The binder covers a mostly helical surface of its target, an HPt domain-containing protein. A hydrophobic patch lies at the center of this surface, with acidic side chains along much of its rim.

Target sequence: MIDWDRIKELRDEIGAEDFAEVAEMFVSEVDASIDTLRTSPNMGTLGEDLHFLKGSALNLGFAELSRLCQEGEIAARAGNPETVDIGQVVSTYDASKEQFLNSALVKGAA

The starting design is a helical minibinder of 84 residues: SKAELLERLFKEAVRSSKTAPEARKELFRLLKANGISKEDQAFGLMVLSEIDEYFARGATEEGYRELLSIFRRYLRDFMRRQAQ

Predicted structure:
């Protein structure tokens, strides 16, 4: 589920004519972080990695992903990184990204 | 350097603003006014949530130092990826 009010706020802050291009480039940066989690997660930095993803999710209005990342960050920093369901984080991001990139706000600005 | 410019613009946006929304909007205004590419403006998105946390915690001097520490870490990682 995406927080469309947050995306409209972000579009206003960035500027409507630049939003889609800047947002797609940002998604490419988040993709790199997700790919690392998918293939070679680092249990020693997982808390920091999830903190970054939480902030990225909030910026894109990915409310479900943000909640999962917050829960995972808390667990990892408490010394329980193995309890984090990384697969769920990755799959939630993938679904949210598809929804975001297909939205009229992103496609209409392209 | 680009890293020094980005940090100066970030500091100016944050320290000239009283609220997180104001700082976020000012950051992008400064990035555009200084000719920062759209690719590098995407870095601006990476730090927005950290700006939000800084203001939510009362915009203290300790919070500002923590904000800059995180900003520099994100910037270093971003610059390394661009060099590849």
């Amino acid at each position: 589920m995406i927080d469309w009010d947050r995306i409209k706020e972000l579009r206003d802050e960035i500027g409507a004519e630049d939003f889609a291009e800047v947002a797609e480039m940002f998604v490419s940066e988040v993709d790199a972080s997700i790919d690392t989690l998918r293939t070679s997660p680092n249990m020693g930095t997982l808390g920091e990695d999830l903190h970054f993803l939480k902030g990225s999710a909030l910026n894109l209005g990915f409310a479900e992903l943000s909640r999962l990342c917050q829960e995972g960050e808390i667990a990892a920093r408490a010394g329980n990184p193995e309890t984090v369901d990384i697969g769920q984080v990755v799959s939630t991001y993938d679904a949210s990204k598809e929804q975001f990139l297909n939205s009229a706000l992103v496609k209409g600005a392209a | 350097s680009k890293a020094e410019l980005l940090e100066r613009l970030f500091k100016e946006a944050v320290r000239s603003s009283k609220t997180a929304p104001e700082a976020r909007k000012e950051l992008f205004r400064l990035l555009k006014a200084n000719g920062i590419s759209k690719e590098d403006q995407a870095f601006g998105l990476m730090v927005l949530s950290e700006i939000d946390e800084y203001f939510a915690r009362g915009a203290t001097e300790e919070g500002y130092r923590e904000l800059l520490s995180i900003f520099r870490r994100y910037l270093r990682d971003f610059m390394r990826r661009q060099a590849q």

Target residues L10, I14, V22, M25, F26 and F52 form the patch, and the rim includes E9, E13, D18, E21 and E29. Binder helix 3 lies across the patch, flanked by helices 2 and 4. Every structure and binding effect described here comes from computation, not experiment. Each variant is built on the best design so far and compared with it, and its substitutions carry forward only if it improves on that design.

## Variant 1: positions 45, 49 and 81

Combining L to F at position 45, S to R at position 49 and R to Q at position 81 has a negative predicted effect. Binder F45 keeps the leucine's contacts with target L10, I14 and F26 and adds F19, V22 and A23. Binder R49 still meets target G55 and reaches L58, while binder Q81 loses the salt bridge to target E29. That loss may matter, but this variant cannot separate the three substitutions.

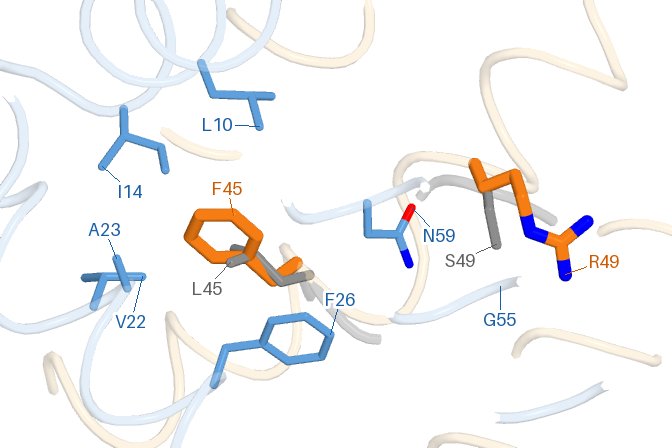
L to F at position 45 and S to R at position 49, with old side chains gray, new ones orange, and target residues including F26, G55 and N59 blue. These views use one predicted model apiece and draw its polar contacts as dashes; the description keeps to bonds found in a majority of the models.

## Variant 2: positions 16, 21 and 60

The predicted effect of S to R at position 16, P to R at position 21 and T to S at position 60 is neutral. Binder positions 16, in helix 1, and 60, in a loop, make no lasting contact with the target, and position 21 only grazes the acidic rim.

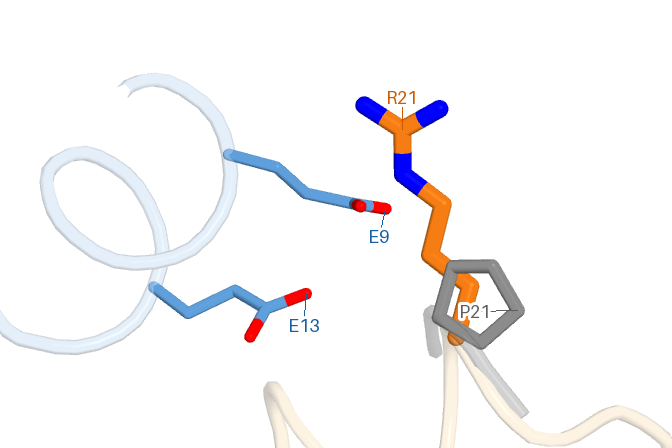
P to R at position 21, beside target E9 and E13.

## Variant 3: position 21

Alone, P to R at position 21 also leaves the prediction essentially unchanged. This time the arginine forms a salt bridge with target E9. Exposed charge pairs compete with water, which may explain why it adds so little.

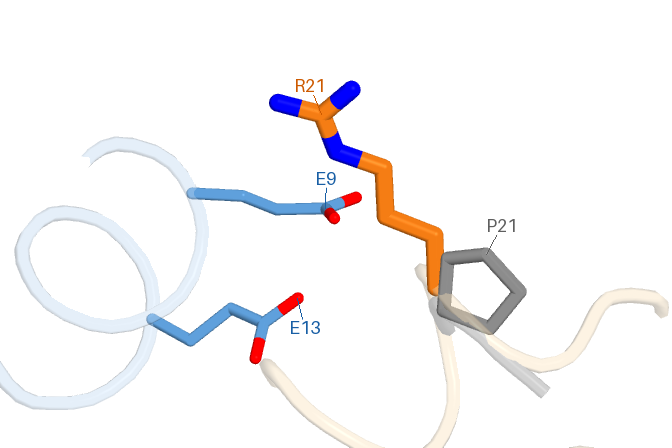
The single substitution P to R at position 21, with target E9 and E13.

## Variant 4: positions 24, 42 and 46

With R to W at position 24, A to L at position 42 and M to F at position 46, the predicted effect is negative. Originally, binder R24 forms salt bridges with target E9 and E13, while binder A42 and M46 rest on the hydrophobic patch. The variant cannot be placed reliably on the target, so lost charge pairing and crowding are only possible explanations.

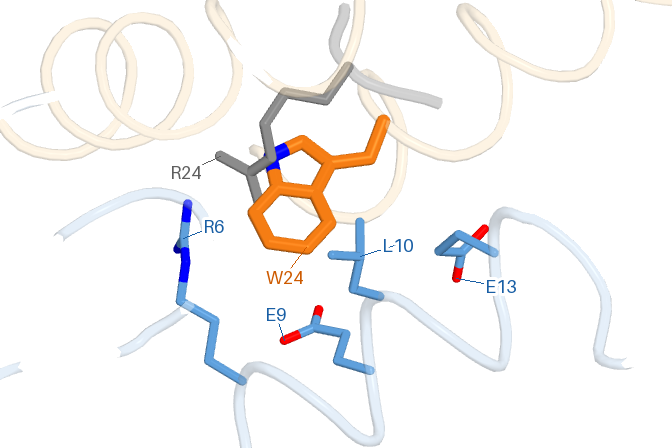
R to W at position 24, near target R6, E9, L10 and E13.

## Variant 5: positions 28, 48 and 81

Changing F to Q at position 28, L to I at position 48 and R to L at position 81 gives a negative predicted effect. The binder gives up an aromatic ring that lay against target E13 and I14, along with the charge that paired with target E29. No dependable model of the complex emerges to show what replaces them.

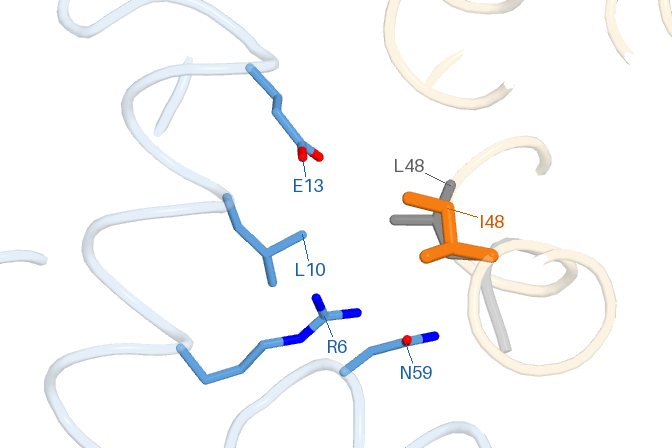
L to I at position 48, with target R6, L10, E13 and N59.

## Variant 6: position 45

By itself, L to F at position 45 has a neutral predicted effect. The ring adds contacts with target F19, A23 and L60, yet this wider reach brings no benefit. The setback in variant 1 therefore probably involves position 49, position 81 or the combination.

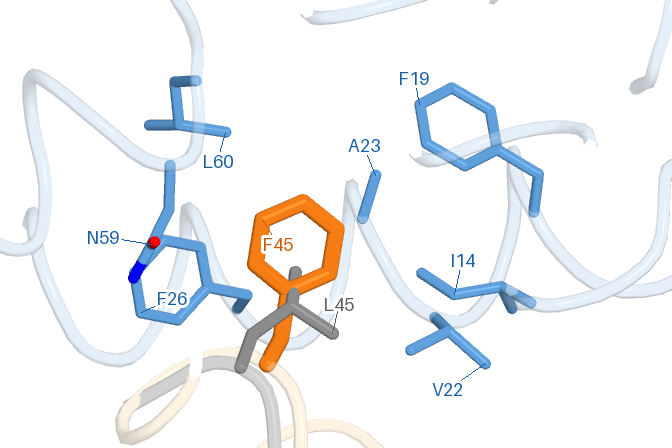
L to F at position 45, among target I14, F19, A23, F26 and L60.

## Variant 7: positions 48, 78 and 81

For L to Y at position 48, F to Y at position 78 and R to Y at position 81, the predicted effect is negligible. Where leucine only brushed the surface, binder Y48 meets target L10 and N59 and hydrogen bonds to E13. Binder Y78 stays against target E29, and binder Y81 trades the salt bridge for contact with target A32. Gains and losses may cancel.

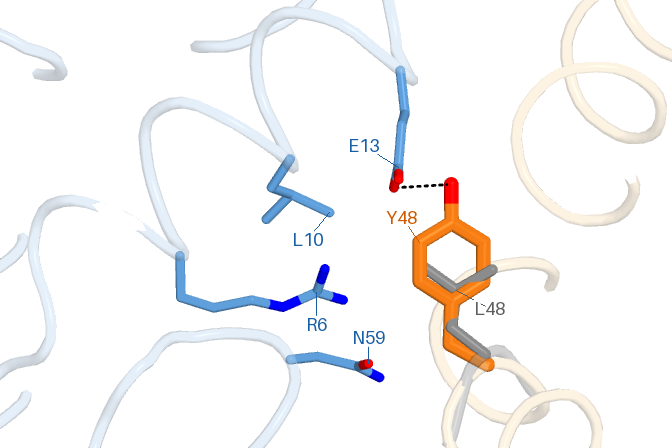
L to Y at position 48, alongside target R6, L10, E13 and N59.

## Variant 8: positions 45, 46 and 78

Together, L to A at position 45, M to F at position 46 and F to W at position 78 are neutral in predicted effect. The small binder A45 loses target L10 and I14 but retains F26. Binder F46 adds target E29 and V30, and binder W78 remains on target E29. Bulk added at one place might offset bulk removed at another.

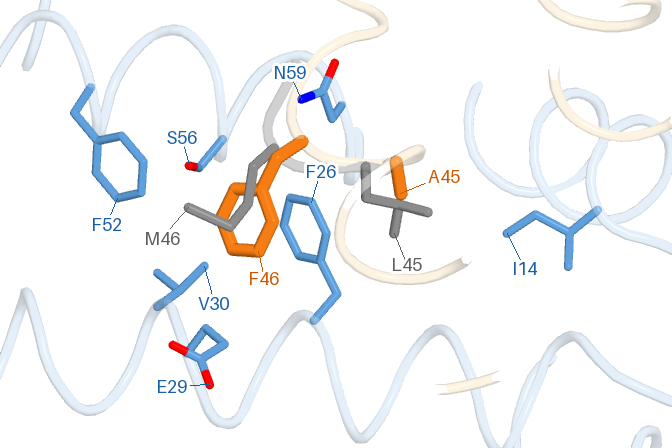
M to F at position 46 and L to A at position 45, with target I14, F26, E29, V30 and F52.

## Variant 9: position 38

Substituting K to Y at position 38 has no appreciable predicted effect. The tyrosine lies against target D18, E21 and V22 as lysine did, with a hydrogen bond to D18 replacing the salt bridges to D18 and E21. A positive charge seems dispensable here.

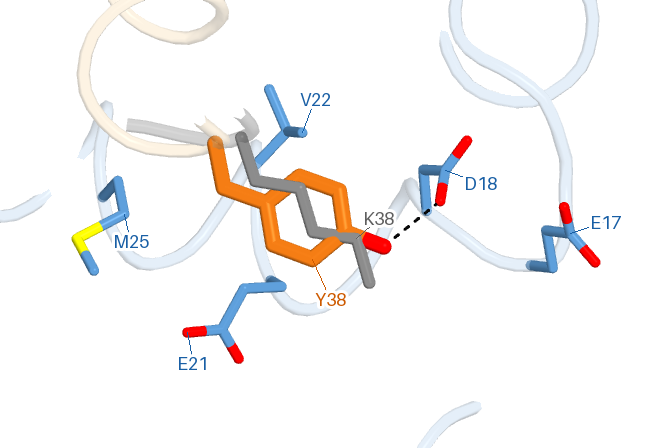
K to Y at position 38, next to target D18, E21 and V22.

## Variant 10: positions 21, 39 and 48

The set of P to Q at position 21, E to K at position 39 and L to S at position 48 has a positive predicted effect and becomes the best design so far. Binder Q21 and S48 only skim the target, and binder K39 rests on target M25 as the glutamate did. Elsewhere, binder M46 gains contact with target E29, and binder F28 loses target E13.

These small shifts do not explain the gain. Replacing a negative charge with a positive one may suit the acidic rim, but no variant isolates that substitution. All three carry forward.

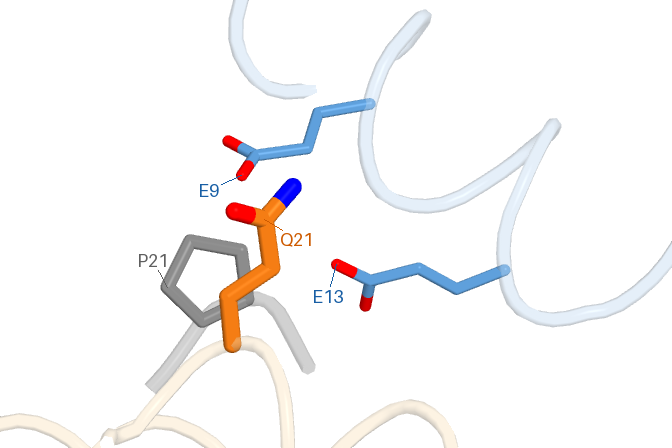
P to Q at position 21, near target E9 and E13.

## Variant 11: position 46

On this new background, the predicted effect of M to F at position 46 is negative. The ring keeps the methionine's contacts with target F26, E29 and F52 and adds V30. A flexible chain may fit better than a rigid ring. Variant 8 tolerated the same substitution, perhaps because alanine at binder position 45 left room to adjust.

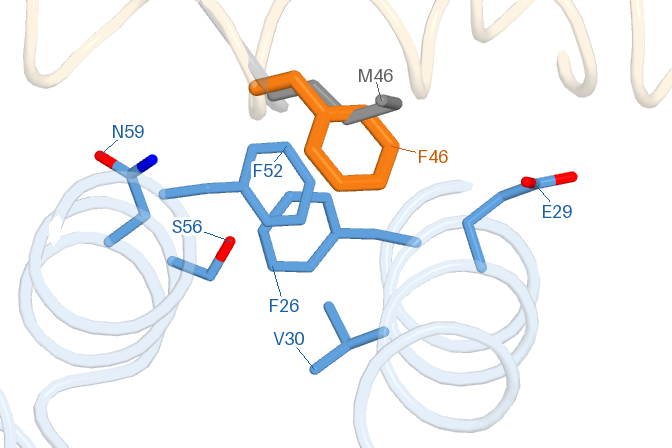
M to F at position 46, among target F26, E29, V30 and F52.

## Variant 12: position 8

Reversing a charge with R to E at position 8 has a neutral predicted effect. Neither side chain engages the target from this site in binder helix 1, consistent with its having little influence.

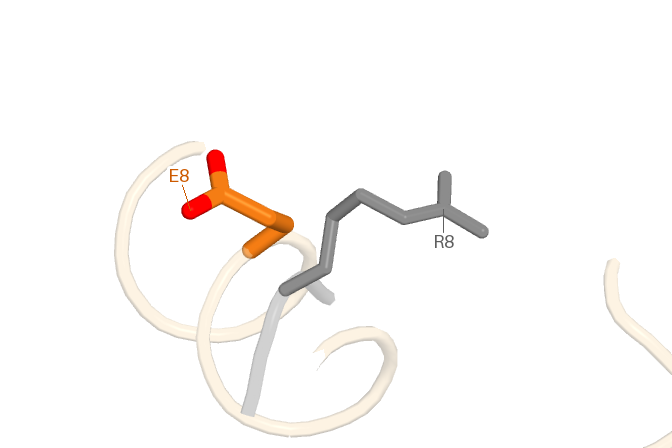
R to E at position 8, with no target residue close enough to draw.

## Variant 13: position 43

For F to Y at position 43, the predicted effect is negative. Neither residue holds a contact with the target, but binder M46 and F78 both lose target E29, and binder E50 loses its hydrogen bond to target H51. The added hydroxyl may act indirectly, by altering how helix 3 sits within the binder.

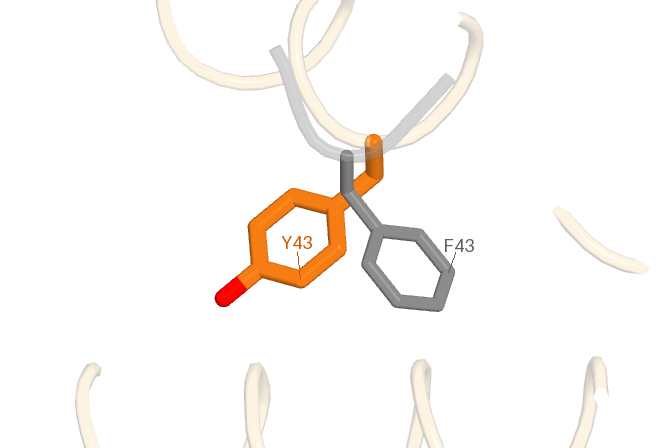
F to Y at position 43, with no target residue near enough to show.

## Variant 14: position 81

A lone change of R to Y at position 81 carries a negative predicted effect. Tyrosine touches target E29 but cannot reproduce the arginine's salt bridge. This suggests that the charge pair is useful, and that other differences masked its loss in variant 7.

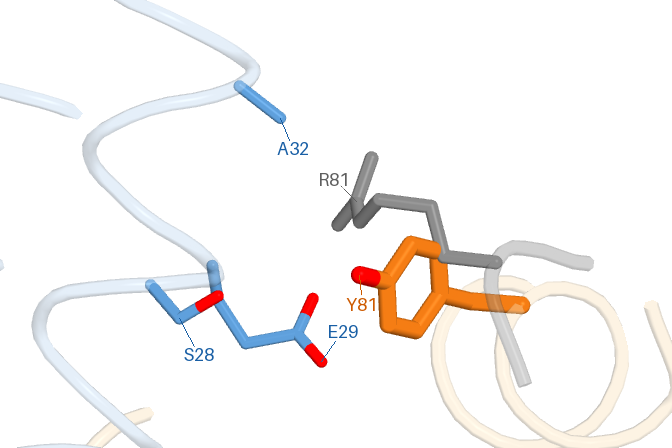
R to Y at position 81, beside target S28, E29 and A32.

## Variant 15: positions 39, 50 and 78

When K to M at position 39, E to H at position 50 and F to K at position 78 are combined, the predicted effect is negative. Binder M39 still rests on target M25, though without a charge. Binder H50 loses the hydrogen bond to target H51, and binder K78 loses touch with target E29. Any of these could contribute.

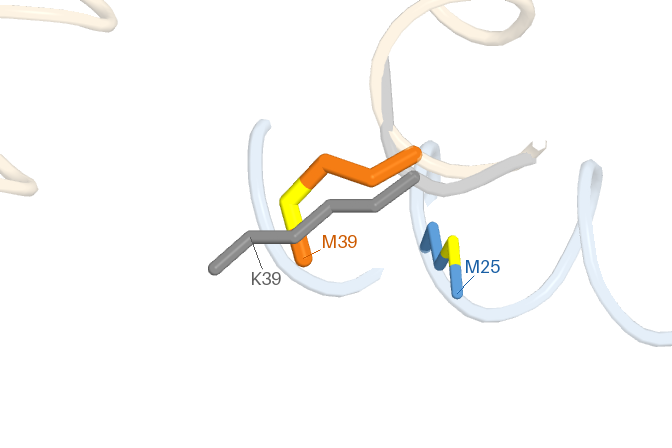
K to M at position 39, with target M25.

## Variant 16: position 42

Going from A to F at position 42 has a strongly negative predicted effect. The alanine's methyl group sits directly against target M25 and F26, and with phenylalanine there is no trustworthy bound arrangement. There is probably no room for a large side chain, a reading that also fits the leucine in variant 4.

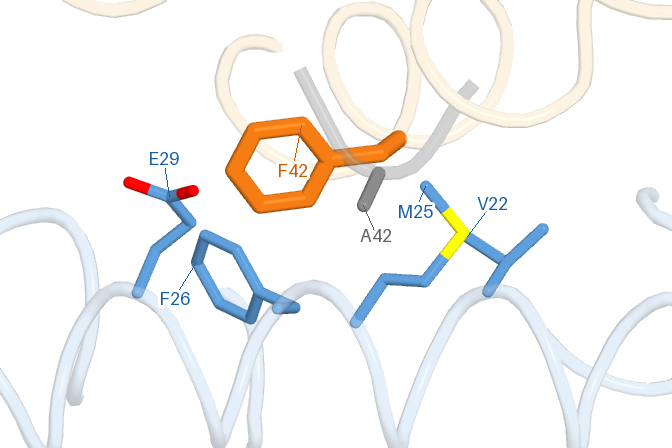
A to F at position 42, with target V22, M25, F26 and E29.

## Variant 17: positions 28, 38 and 53

The joint predicted effect of F to R at position 28, K to R at position 38 and E to L at position 53 is negative. Binder R28 hydrogen bonds to the backbone of target E13, and binder R38 keeps the salt bridges to target D18 and E21 but leaves V22. Binder L53 loses the glutamate's hydrogen bond to target H51, and binder K32 loses its bond to the backbone of target I14. The losses plausibly outweigh the gain.

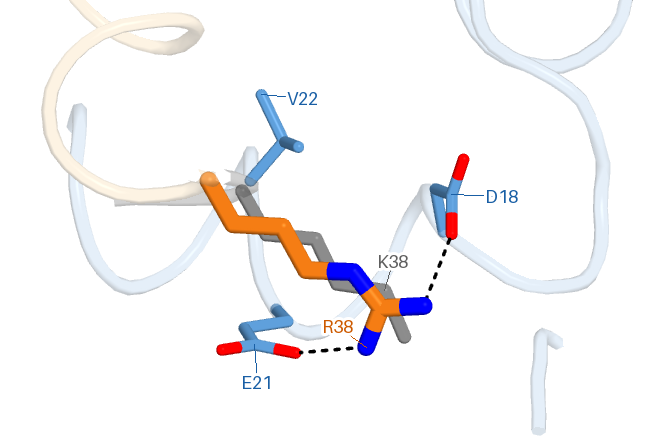
K to R at position 38, near target D18, E21 and V22.

## Variant 18: position 45

With L to M at position 45, the predicted effect is strongly positive, making this the best design so far. Methionine keeps contact with target I14, V22 and F26, exchanges L10 for A23, and preserves the backbone hydrogen bond to target N59. Phenylalanine also reached target A23 without benefit, albeit in the starting design, so that contact alone is an unlikely explanation. The flexible, unbranched chain may simply settle into the patch with less strain.

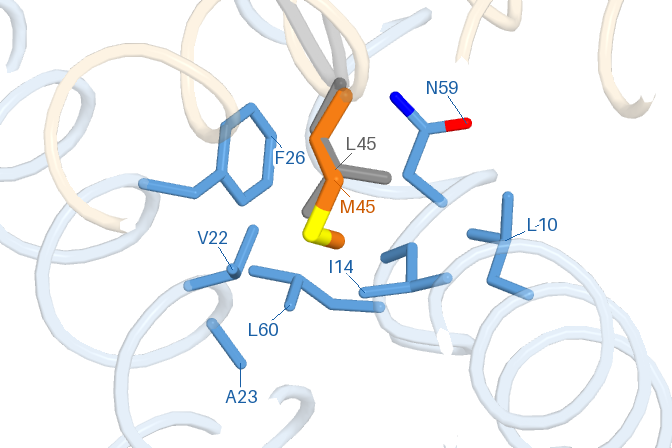
L to M at position 45, among target L10, I14, V22, A23, F26 and N59.

## What this target wants from a binder

Variant 18 is the best design overall and is predicted to be far better than the start. It carries P to Q at position 21, E to K at position 39, L to M at position 45 and L to S at position 48.

Final sequence: SKAELLERLFKEAVRSSKTAQEARKELFRLLKANGISKKDQAFGMMVSSEIDEYFARGATEEGYRELLSIFRRYLRDFMRRQAQ

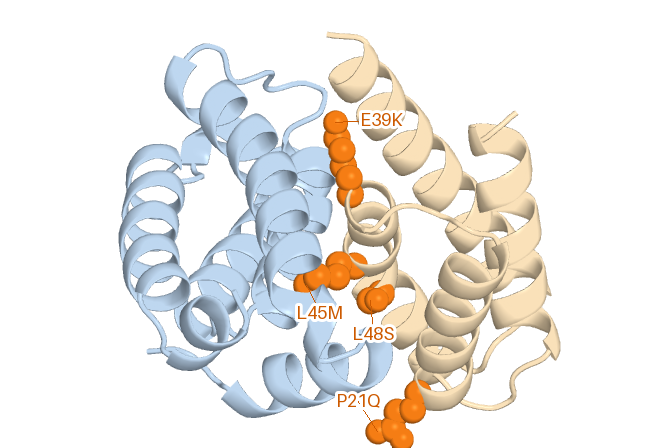
The whole final complex, with the target pale blue, the binder pale orange and side chains that differ from the start as orange spheres.

At the center, the predictions favor fit over bulk along binder helix 3: a small alanine at position 42 and flexible methionines at 45 and 46, all meeting target F26. Methionine at 45 is the clearest single gain.

Around the rim, they favor basic side chains. In the final model, binder R24 pairs with target E9 and E13, binder K32 and K38 with target D18, and binder R81 with target E29. Single substitutions support keeping arginine at 81, whereas position 38 tolerates tyrosine. Binder F28, Y74 and F78 supply aromatic contacts, and binder E50 hydrogen bonds to target H51. Binder Q21, K39 and S48 are favored as a group.

The predictions argue against a large residue at binder position 42, phenylalanine introduced alone at 46, and tyrosine at 43, even though that position makes no steady contact with the target. They favor a closely fitted hydrophobic center with the polar contacts around it preserved.